Interviewer: The starting design is a nanobody against an ABC transmembrane type-1 domain-containing protein from Rhodobacterales.

Target: MGALLPLFRILPPLLVFYGTLLTFANIVALRNTASIGGGIDASILTELRITYLTGLVQTFDGMFYYFALAALVTAANRYLEKEFG

Starting design: QVQLQESGGGLVQAGGSLRLSCAASEHIDDILFTGWFRQAPGKEREFVAAIFWKSGNTYYADSVKGRFTISRDNAKRTQYLQMSSLKPEDTAVYYCAAHSGGFYYGIYYPNYYWGQGTQVTVSS

This is the structural model for those sequences.
């Protein structure tokens, strides 16, 4: 039966937690990137804001990847419990 | 390890010109912008000029507008700062900088690269 079954049971909440932490860390790093430049010209702010918005979209794509994986593992665990006991 | 190296600094008379170069030791992926900063003795480092890689747009501090021109070459490993109509107030150590940012396995990796600096001295 082995040690692997307990690991698969804790994996979904770990994936959700990691996805959440990843999102927070990426947003902080993106905000720091967007704050560089010191307000020299209005055009530079526009380019920095576009970079931030694009990065934010990619950040949430990453978060939802880990949430979807957690959901798939949860479904697999429920199926295995029904089939094998 | 990426390193930036400045060259072209030196002593020049007021009203003269200098061209600074900044070369990267390796290719840098996902460059957002590169630029120049300077630090005079007893003063804080200040922004001089920047160029955004994708748009090609350039930006300058008010103190250097019309006198300095930032550019890059086609290889994208070297940027230049053409300084003209130099004043004694331009005397400083000039640093090149590069800023990159990309995603790797869902993690945003910003990187900041700084050169070691080149002295520019403008005599009256």
């Amino acid at each position: 039966m082995g040690a692997l079954l307990p690991l698969f049971r804790i994996l979904p909440p770990l994936l959700v937690f990691y996805g959440t932490l990843l999102t927070f860390a990426n947003i902080v790093a993106l905000r720091n990137t967007a704050s560089i430049g010191g307000g020299i010209d209005a055009s530079i702010l526009t380019e920095l804001r576009i970079t931030y918005l694009t990065g934010l979209v990619q950040t949430f794509d990453g978060m939802f990847y880990y949430f979807a994986l957690a959901a798939l593992v949860t479904a697999a665990n429920r199926y295995l419990e029904k089939e094998f006991g | 390890q990426v390193q930036l190296q400045e060259s072209g600094g030196g002593l020049v008379q007021a009203g003269g010109s200098l061209r600074l170069s900044c070369a990267a030791s390796e290719h840098i992926d996902d460059i957002l912008f590169t630029g120049w900063f300077r630090q005079a003795p007893g003063k804080e480092r200040e922004f001089v000029a920047a160029i955004f890689w994708k748009s090609g747009n350039t930006y300058y501090a008010d103190s250097v507008k019309g006198r300095f021109t930032i550019s890059r070459d086609n290889a994208k490993r070297t940027q230049y700062l053409q300084m003209s109509s130099l004043k004694p107030e331009d005397t400083a150590v000039y640093y090149c900088a590069a800023h990159s940012g990309g995603f790797y396995y869902g993690i945003y990796y910003p990187n900041y690269y700084w050169g070691q600096g080149t002295q520019v001295t403008v005599s009256s």

How does it sit?

Designer: Numbering each chain sequentially, the binder's CDR2 meets target I44, E47 and L48. CDR3 stretches across helical residues from L22 to Q58 and, with CDR1, reaches the target loop around I36. All structures and outcomes here are computed, not measured.

Interviewer: Take F33E+G106K. In CDR1, F33 touches target I36; in CDR3, G106 hydrogen-bonds through its backbone to target N26.

Designer: The pair is predicted to bind more tightly and becomes the working design. The pose shifts, and E33 hydrogen-bonds to target S35 and the I36 backbone. K106 keeps the N26 bond, reaches target G62 and Y65, and forms a salt bridge with D61. Either new polar pairing could explain the gain.

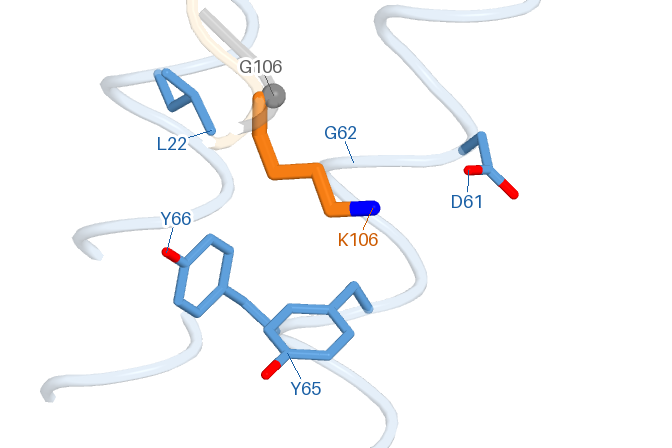
G106K near target D61, G62 and Y65, with the old side chain gray, the new one orange and target residues blue. These views use one predicted model apiece and draw its polar contacts as dashes; the description keeps to bonds found in a majority of the models.

Interviewer: What about F103N? This CDR3 ring lies against target G55, Q58 and T59.

Designer: It underperforms badly in silico. N103 makes no lasting contact, and binder K106 loses its salt bridge. A small amide probably cannot cover the helix surface as the ring does.

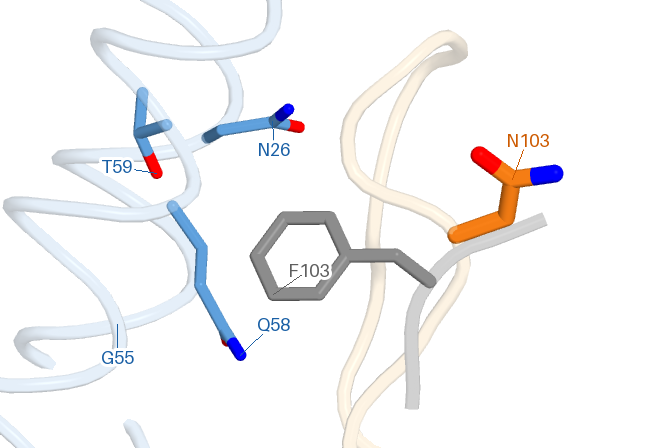
F103N beside target G55, Q58 and T59.

Interviewer: And F52K+S55K in CDR2? F52 rests on target I44 and E47, and S55 hydrogen-bonds to E47.

Designer: Predicted binding is far weaker, with no reliable pose. Lysines might seem to suit a glutamate, but losing the hydrophobic cover over I44 may cost more than charge pairing offers.

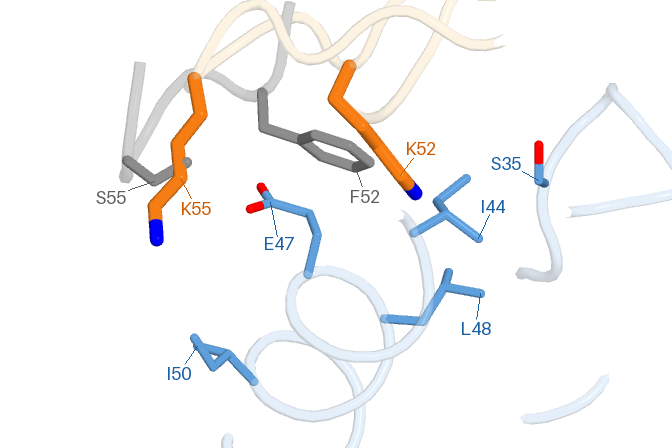
F52K+S55K near target I44, E47 and L48.

Interviewer: Y108, in CDR3, contacts target N26, A29 and L30, with a backbone bond to N26. How does Y108L fare?

Designer: It falls far behind in silico and yields no trustworthy placement. Leucine has the same backbone, so the broad aromatic side chain is probably what is missed.

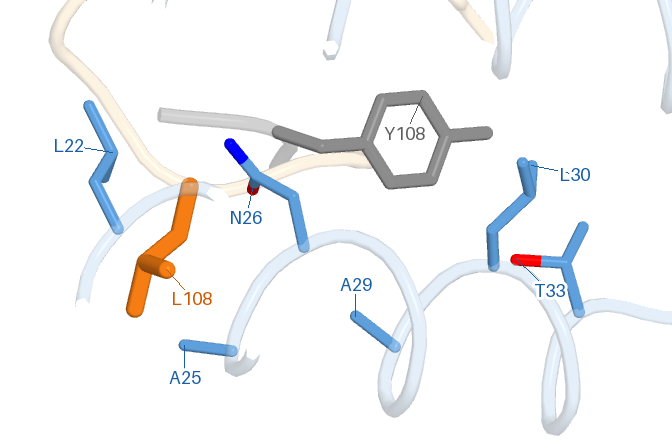
Y108L with target N26, A29, L30 and T33.

Interviewer: Consider E33I+F103M. E33 bonds to target S35 and I36, while F103 covers G55, Q58 and T59.

Designer: That design is predicted to bind much more weakly. I33 only grazes target I44, and M103 keeps just Q58. Lost loop bonds and lost ring coverage could both contribute.

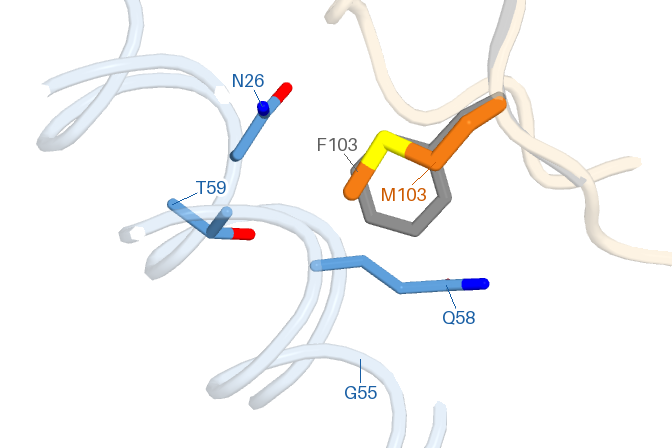
F103M beside target G55, Q58 and T59.

Interviewer: What happens with K106G+Y112D, both in CDR3? K106 pairs with target D61, and Y112 bonds to the target's A34 backbone.

Designer: Predicted binding is about the same, so the working design stays. G106 retains the backbone bond to target N26, and D112 just brushes A34. The salt bridge looks dispensable here, hinting that E33 mattered more in the earlier gain.

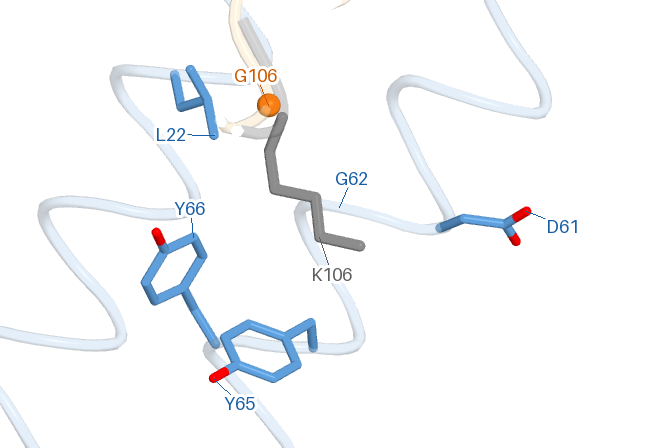
K106G near target D61, G62 and Y65.

Interviewer: Try F52L+H99N. F52 meets target I44 and E47; H99, in CDR3, meets T33 and I36.

Designer: It performs about equally in silico and is not kept. L52 holds the same partners, suggesting that a branched hydrophobe can replace the ring. N99 trades the histidine's contacts for a hydrogen bond to the target's A34 backbone.

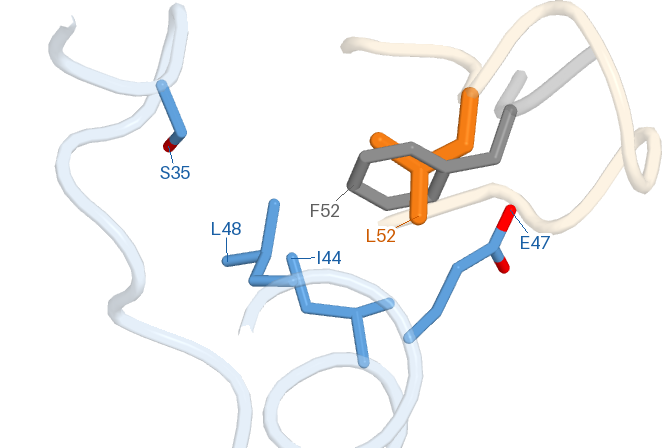
F52L beside target I44, E47 and L48.

Interviewer: How about I107P, where the CDR3 isoleucine leans on target L22?

Designer: The prediction is for far weaker binding, without a dependable pose. Proline restricts the backbone and lacks an amide hydrogen, so it may disrupt the neighbouring binder residues' bonds to target N26.

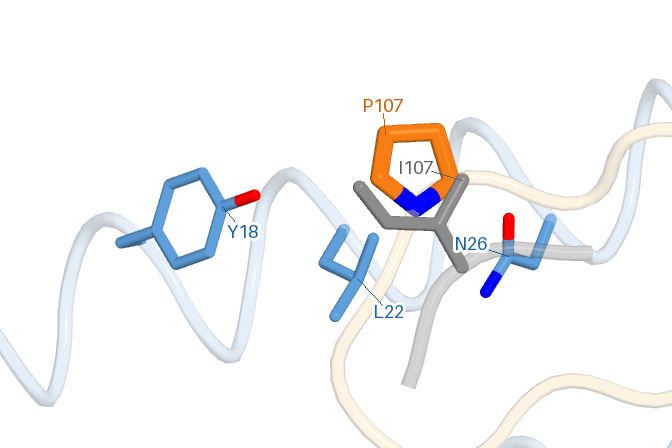
I107P with target Y18, L22 and N26.

Interviewer: Then H99K+Y112V? H99 touches target T33 and I36, and Y112 bonds to the A34 backbone.

Designer: This outperforms the working design in silico and replaces it. K99 bonds to that A34 backbone while still touching I36; V112 has no persistent contact. Lysine plausibly serves twice, its amine donating a hydrogen bond and its carbon chain meeting the isoleucine, though neither edit is tested alone.

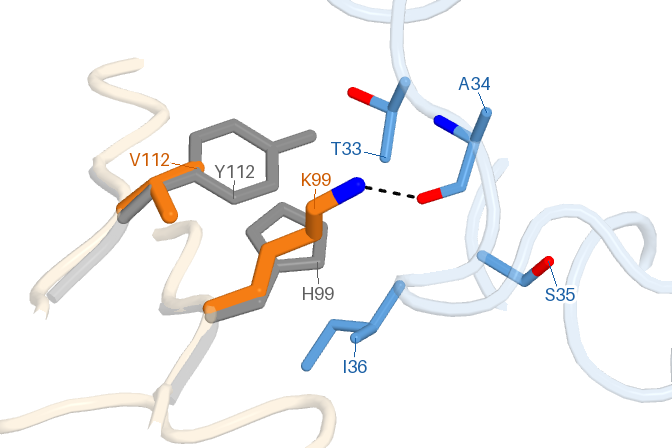
H99K+Y112V by target T33, A34, S35 and I36.

Interviewer: G101, in CDR3, has no regular partner on the target. What does G101V do?

Designer: Tighter binding is predicted, and the edit joins the working design. V101 now rests against target T51, and binder Y108 regains a hydrogen bond to target T33. Valine probably fills unused space and may also steady CDR3.

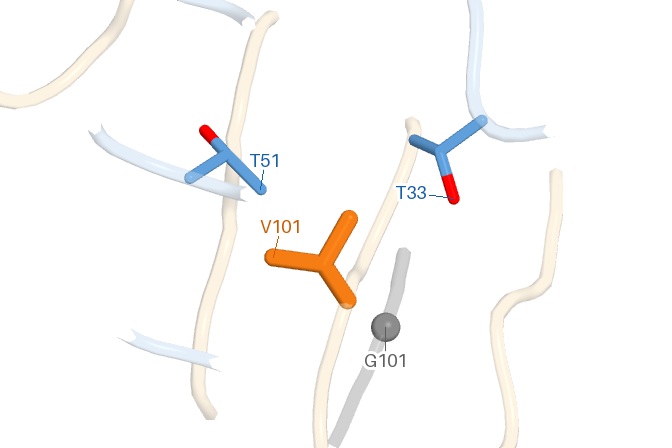
G101V with target T33 and T51.

Interviewer: What of F103S+K106R? F103 covers target G55 and Q58; K106 reaches D61, G62, Y65 and Y66.

Designer: In silico it underperforms by a wide margin. S103 loses touch with the target. R106 lies against target L22 and Y65 without the salt bridge, and binder V101 leaves T51. Given F103N, I suspect the missing ring, but arginine may contribute.

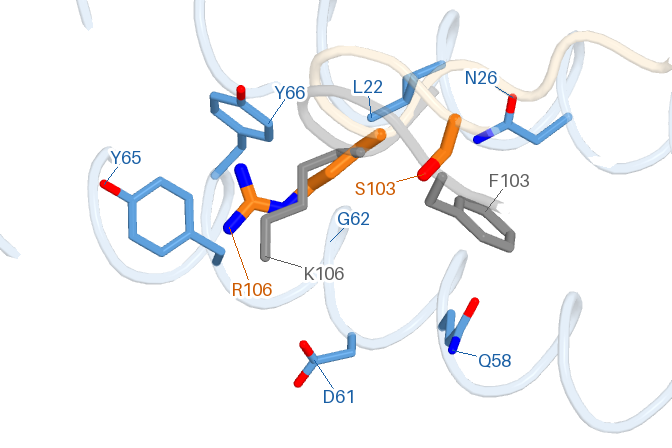
F103S+K106R near target L22, Q58, D61 and Y65.

Interviewer: Take G35W+N57Y. CDR1's G35 skims target I36, and CDR2's N57 touches E47.

Designer: It is expected to bind much more weakly. W35 contacts target S35 and I36, and Y57 contacts S43 and E47, but binder E33 loses its hold on the loop. The tryptophan may crowd it out, though the tyrosine's part is unresolved.

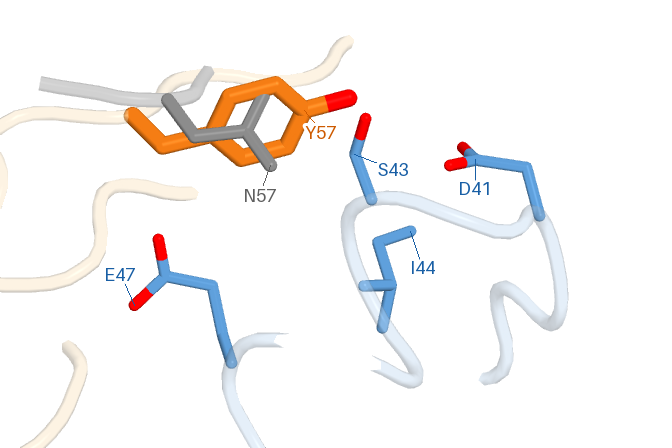
N57Y beside target S43, I44 and E47.

Interviewer: And E33Y+K106G? E33 holds target S35 and I36, and K106 pairs with D61.

Designer: The combination underperforms heavily in silico. The pose shifts, with Y33 touching target I36 and L48 but lacking the bond to the loop backbone. G106 keeps only its bond to target N26. Since glycine was tolerated there in an earlier design, losing the glutamate is the likelier cause.

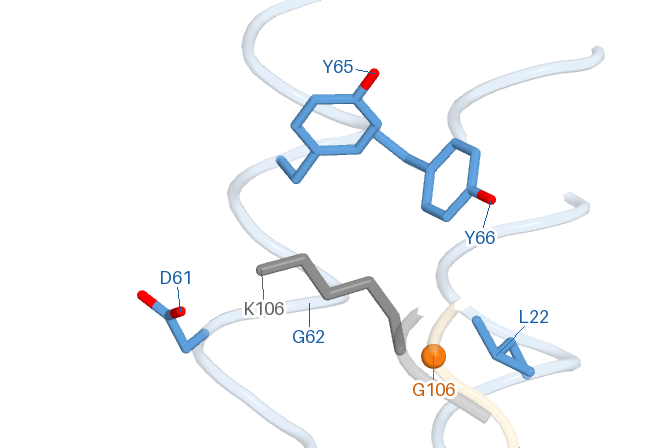
K106G with target D61, G62, Y65 and Y66.

Interviewer: What about F52H alone, at the contact with target I44 and E47?

Designer: Binding is predicted to be far weaker, and no convincing pose emerges. Histidine keeps a ring but is polar. With leucine tolerated, this suggests that hydrophobicity matters more here than aromaticity.

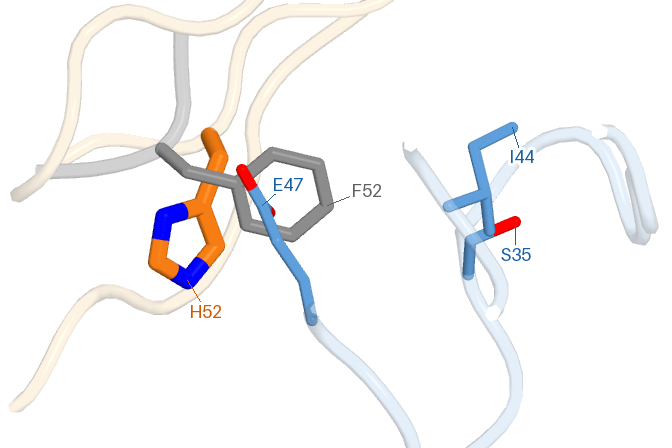
F52H near target S35, I44 and E47.

Interviewer: How does F52N+S55R do? The old residues meet target I44 and E47, with the serine bonding to E47.

Designer: It trails far behind in silico, again with no credible placement. Arginine could in principle pair with E47, but a polar residue at binder position 52 may be enough to explain the loss.

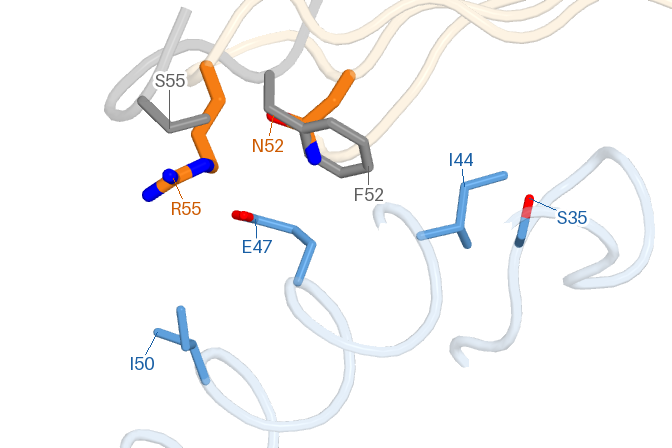
F52N+S55R near target I44, E47 and I50.

Interviewer: And F52M+S55Y, replacing those same contacts?

Designer: Much weaker binding is predicted. M52 touches target I44, E47 and L48, and Y55 lies against E47, bonding through its backbone. Binder Y59 loses target G37, however, and V101 loses T51. The local contacts don't explain the drop; tyrosine's bulk or methionine's flexibility may unsettle the wider fit.

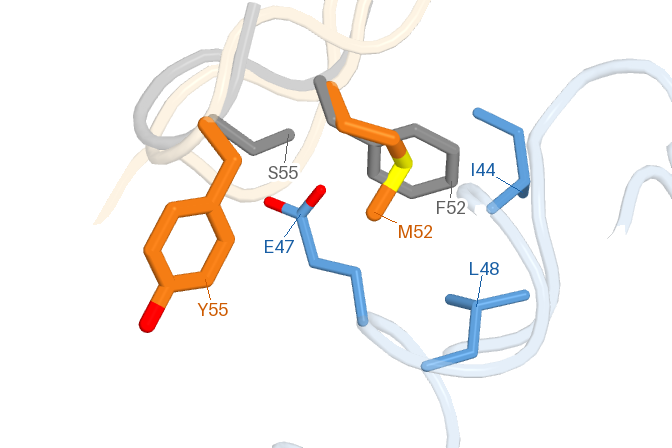
F52M+S55Y beside target I44, E47 and L48, with the old binder laid onto the new pose.

Interviewer: Consider I107V+V112E. I107 touches target L22, while V112 has no stable partner.

Designer: Predicted binding is essentially unchanged, and the working design stands. V107 still reaches L22, and E112 stays clear of the target. A smaller branched hydrophobe seems sufficient at 107.

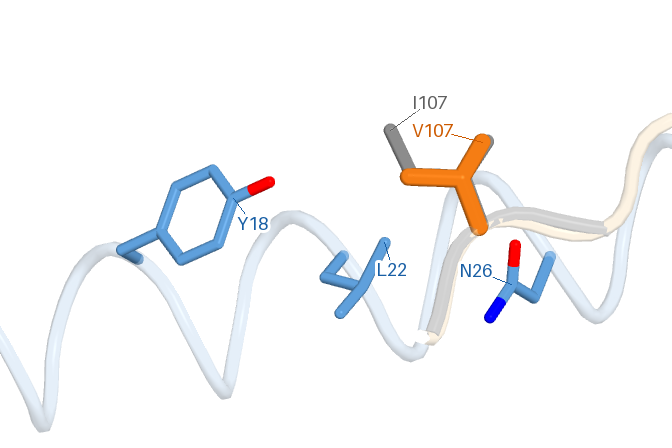
I107V with target Y18, L22 and N26.

Interviewer: Which design comes out best overall?

Designer: The one carrying F33E+H99K+G101V+G106K+Y112V. It is predicted to bind far more tightly than the start, with a confidently modelled interface.

Final design: QVQLQESGGGLVQAGGSLRLSCAASEHIDDILETGWFRQAPGKEREFVAAIFWKSGNTYYADSVKGRFTISRDNAKRTQYLQMSSLKPEDTAVYYCAAKSVGFYYKIYYPNVYWGQGTQVTVSS

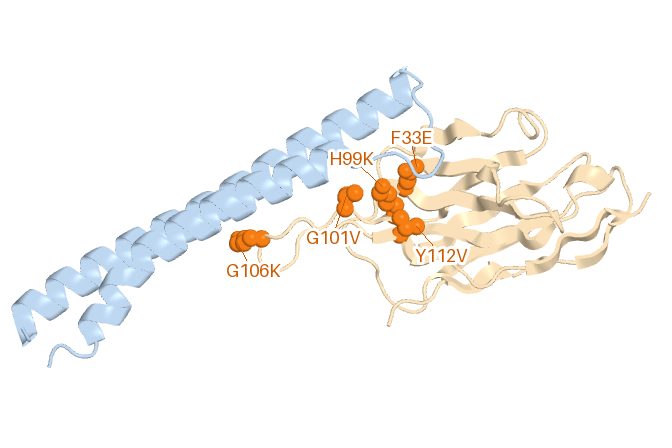
The whole final complex, target pale blue and binder pale orange, with side chains that differ from the start as orange spheres.

Interviewer: So what does this target want from a binder?

Designer: At the target's loop from T33 to G37, the predictions favor hydrogen bonds to the backbone, supplied by binder E33, K99 and Y59, with F37 and A50 nestling against target I36.

On the helices, they favor nonpolar coverage: binder phenylalanine or leucine at 52 over target I44, valine at 101 against T51, phenylalanine at 103 over G55 and Q58, isoleucine or valine at 107 against L22, and tyrosine at 108 across N26, A29 and L30. The binder backbone at 106 and 108 bonds to target N26, and the small S55 bonds to E47. The salt bridge from binder K106 to target D61 appears optional, and position 112 seems permissive.

They disfavor polar residues at binder 52, losing the rings at 103 or 108, and proline at 107. Replacing E33 or adding bulk at 35, 55 or 57 also looks risky, though those edits appear only in combinations.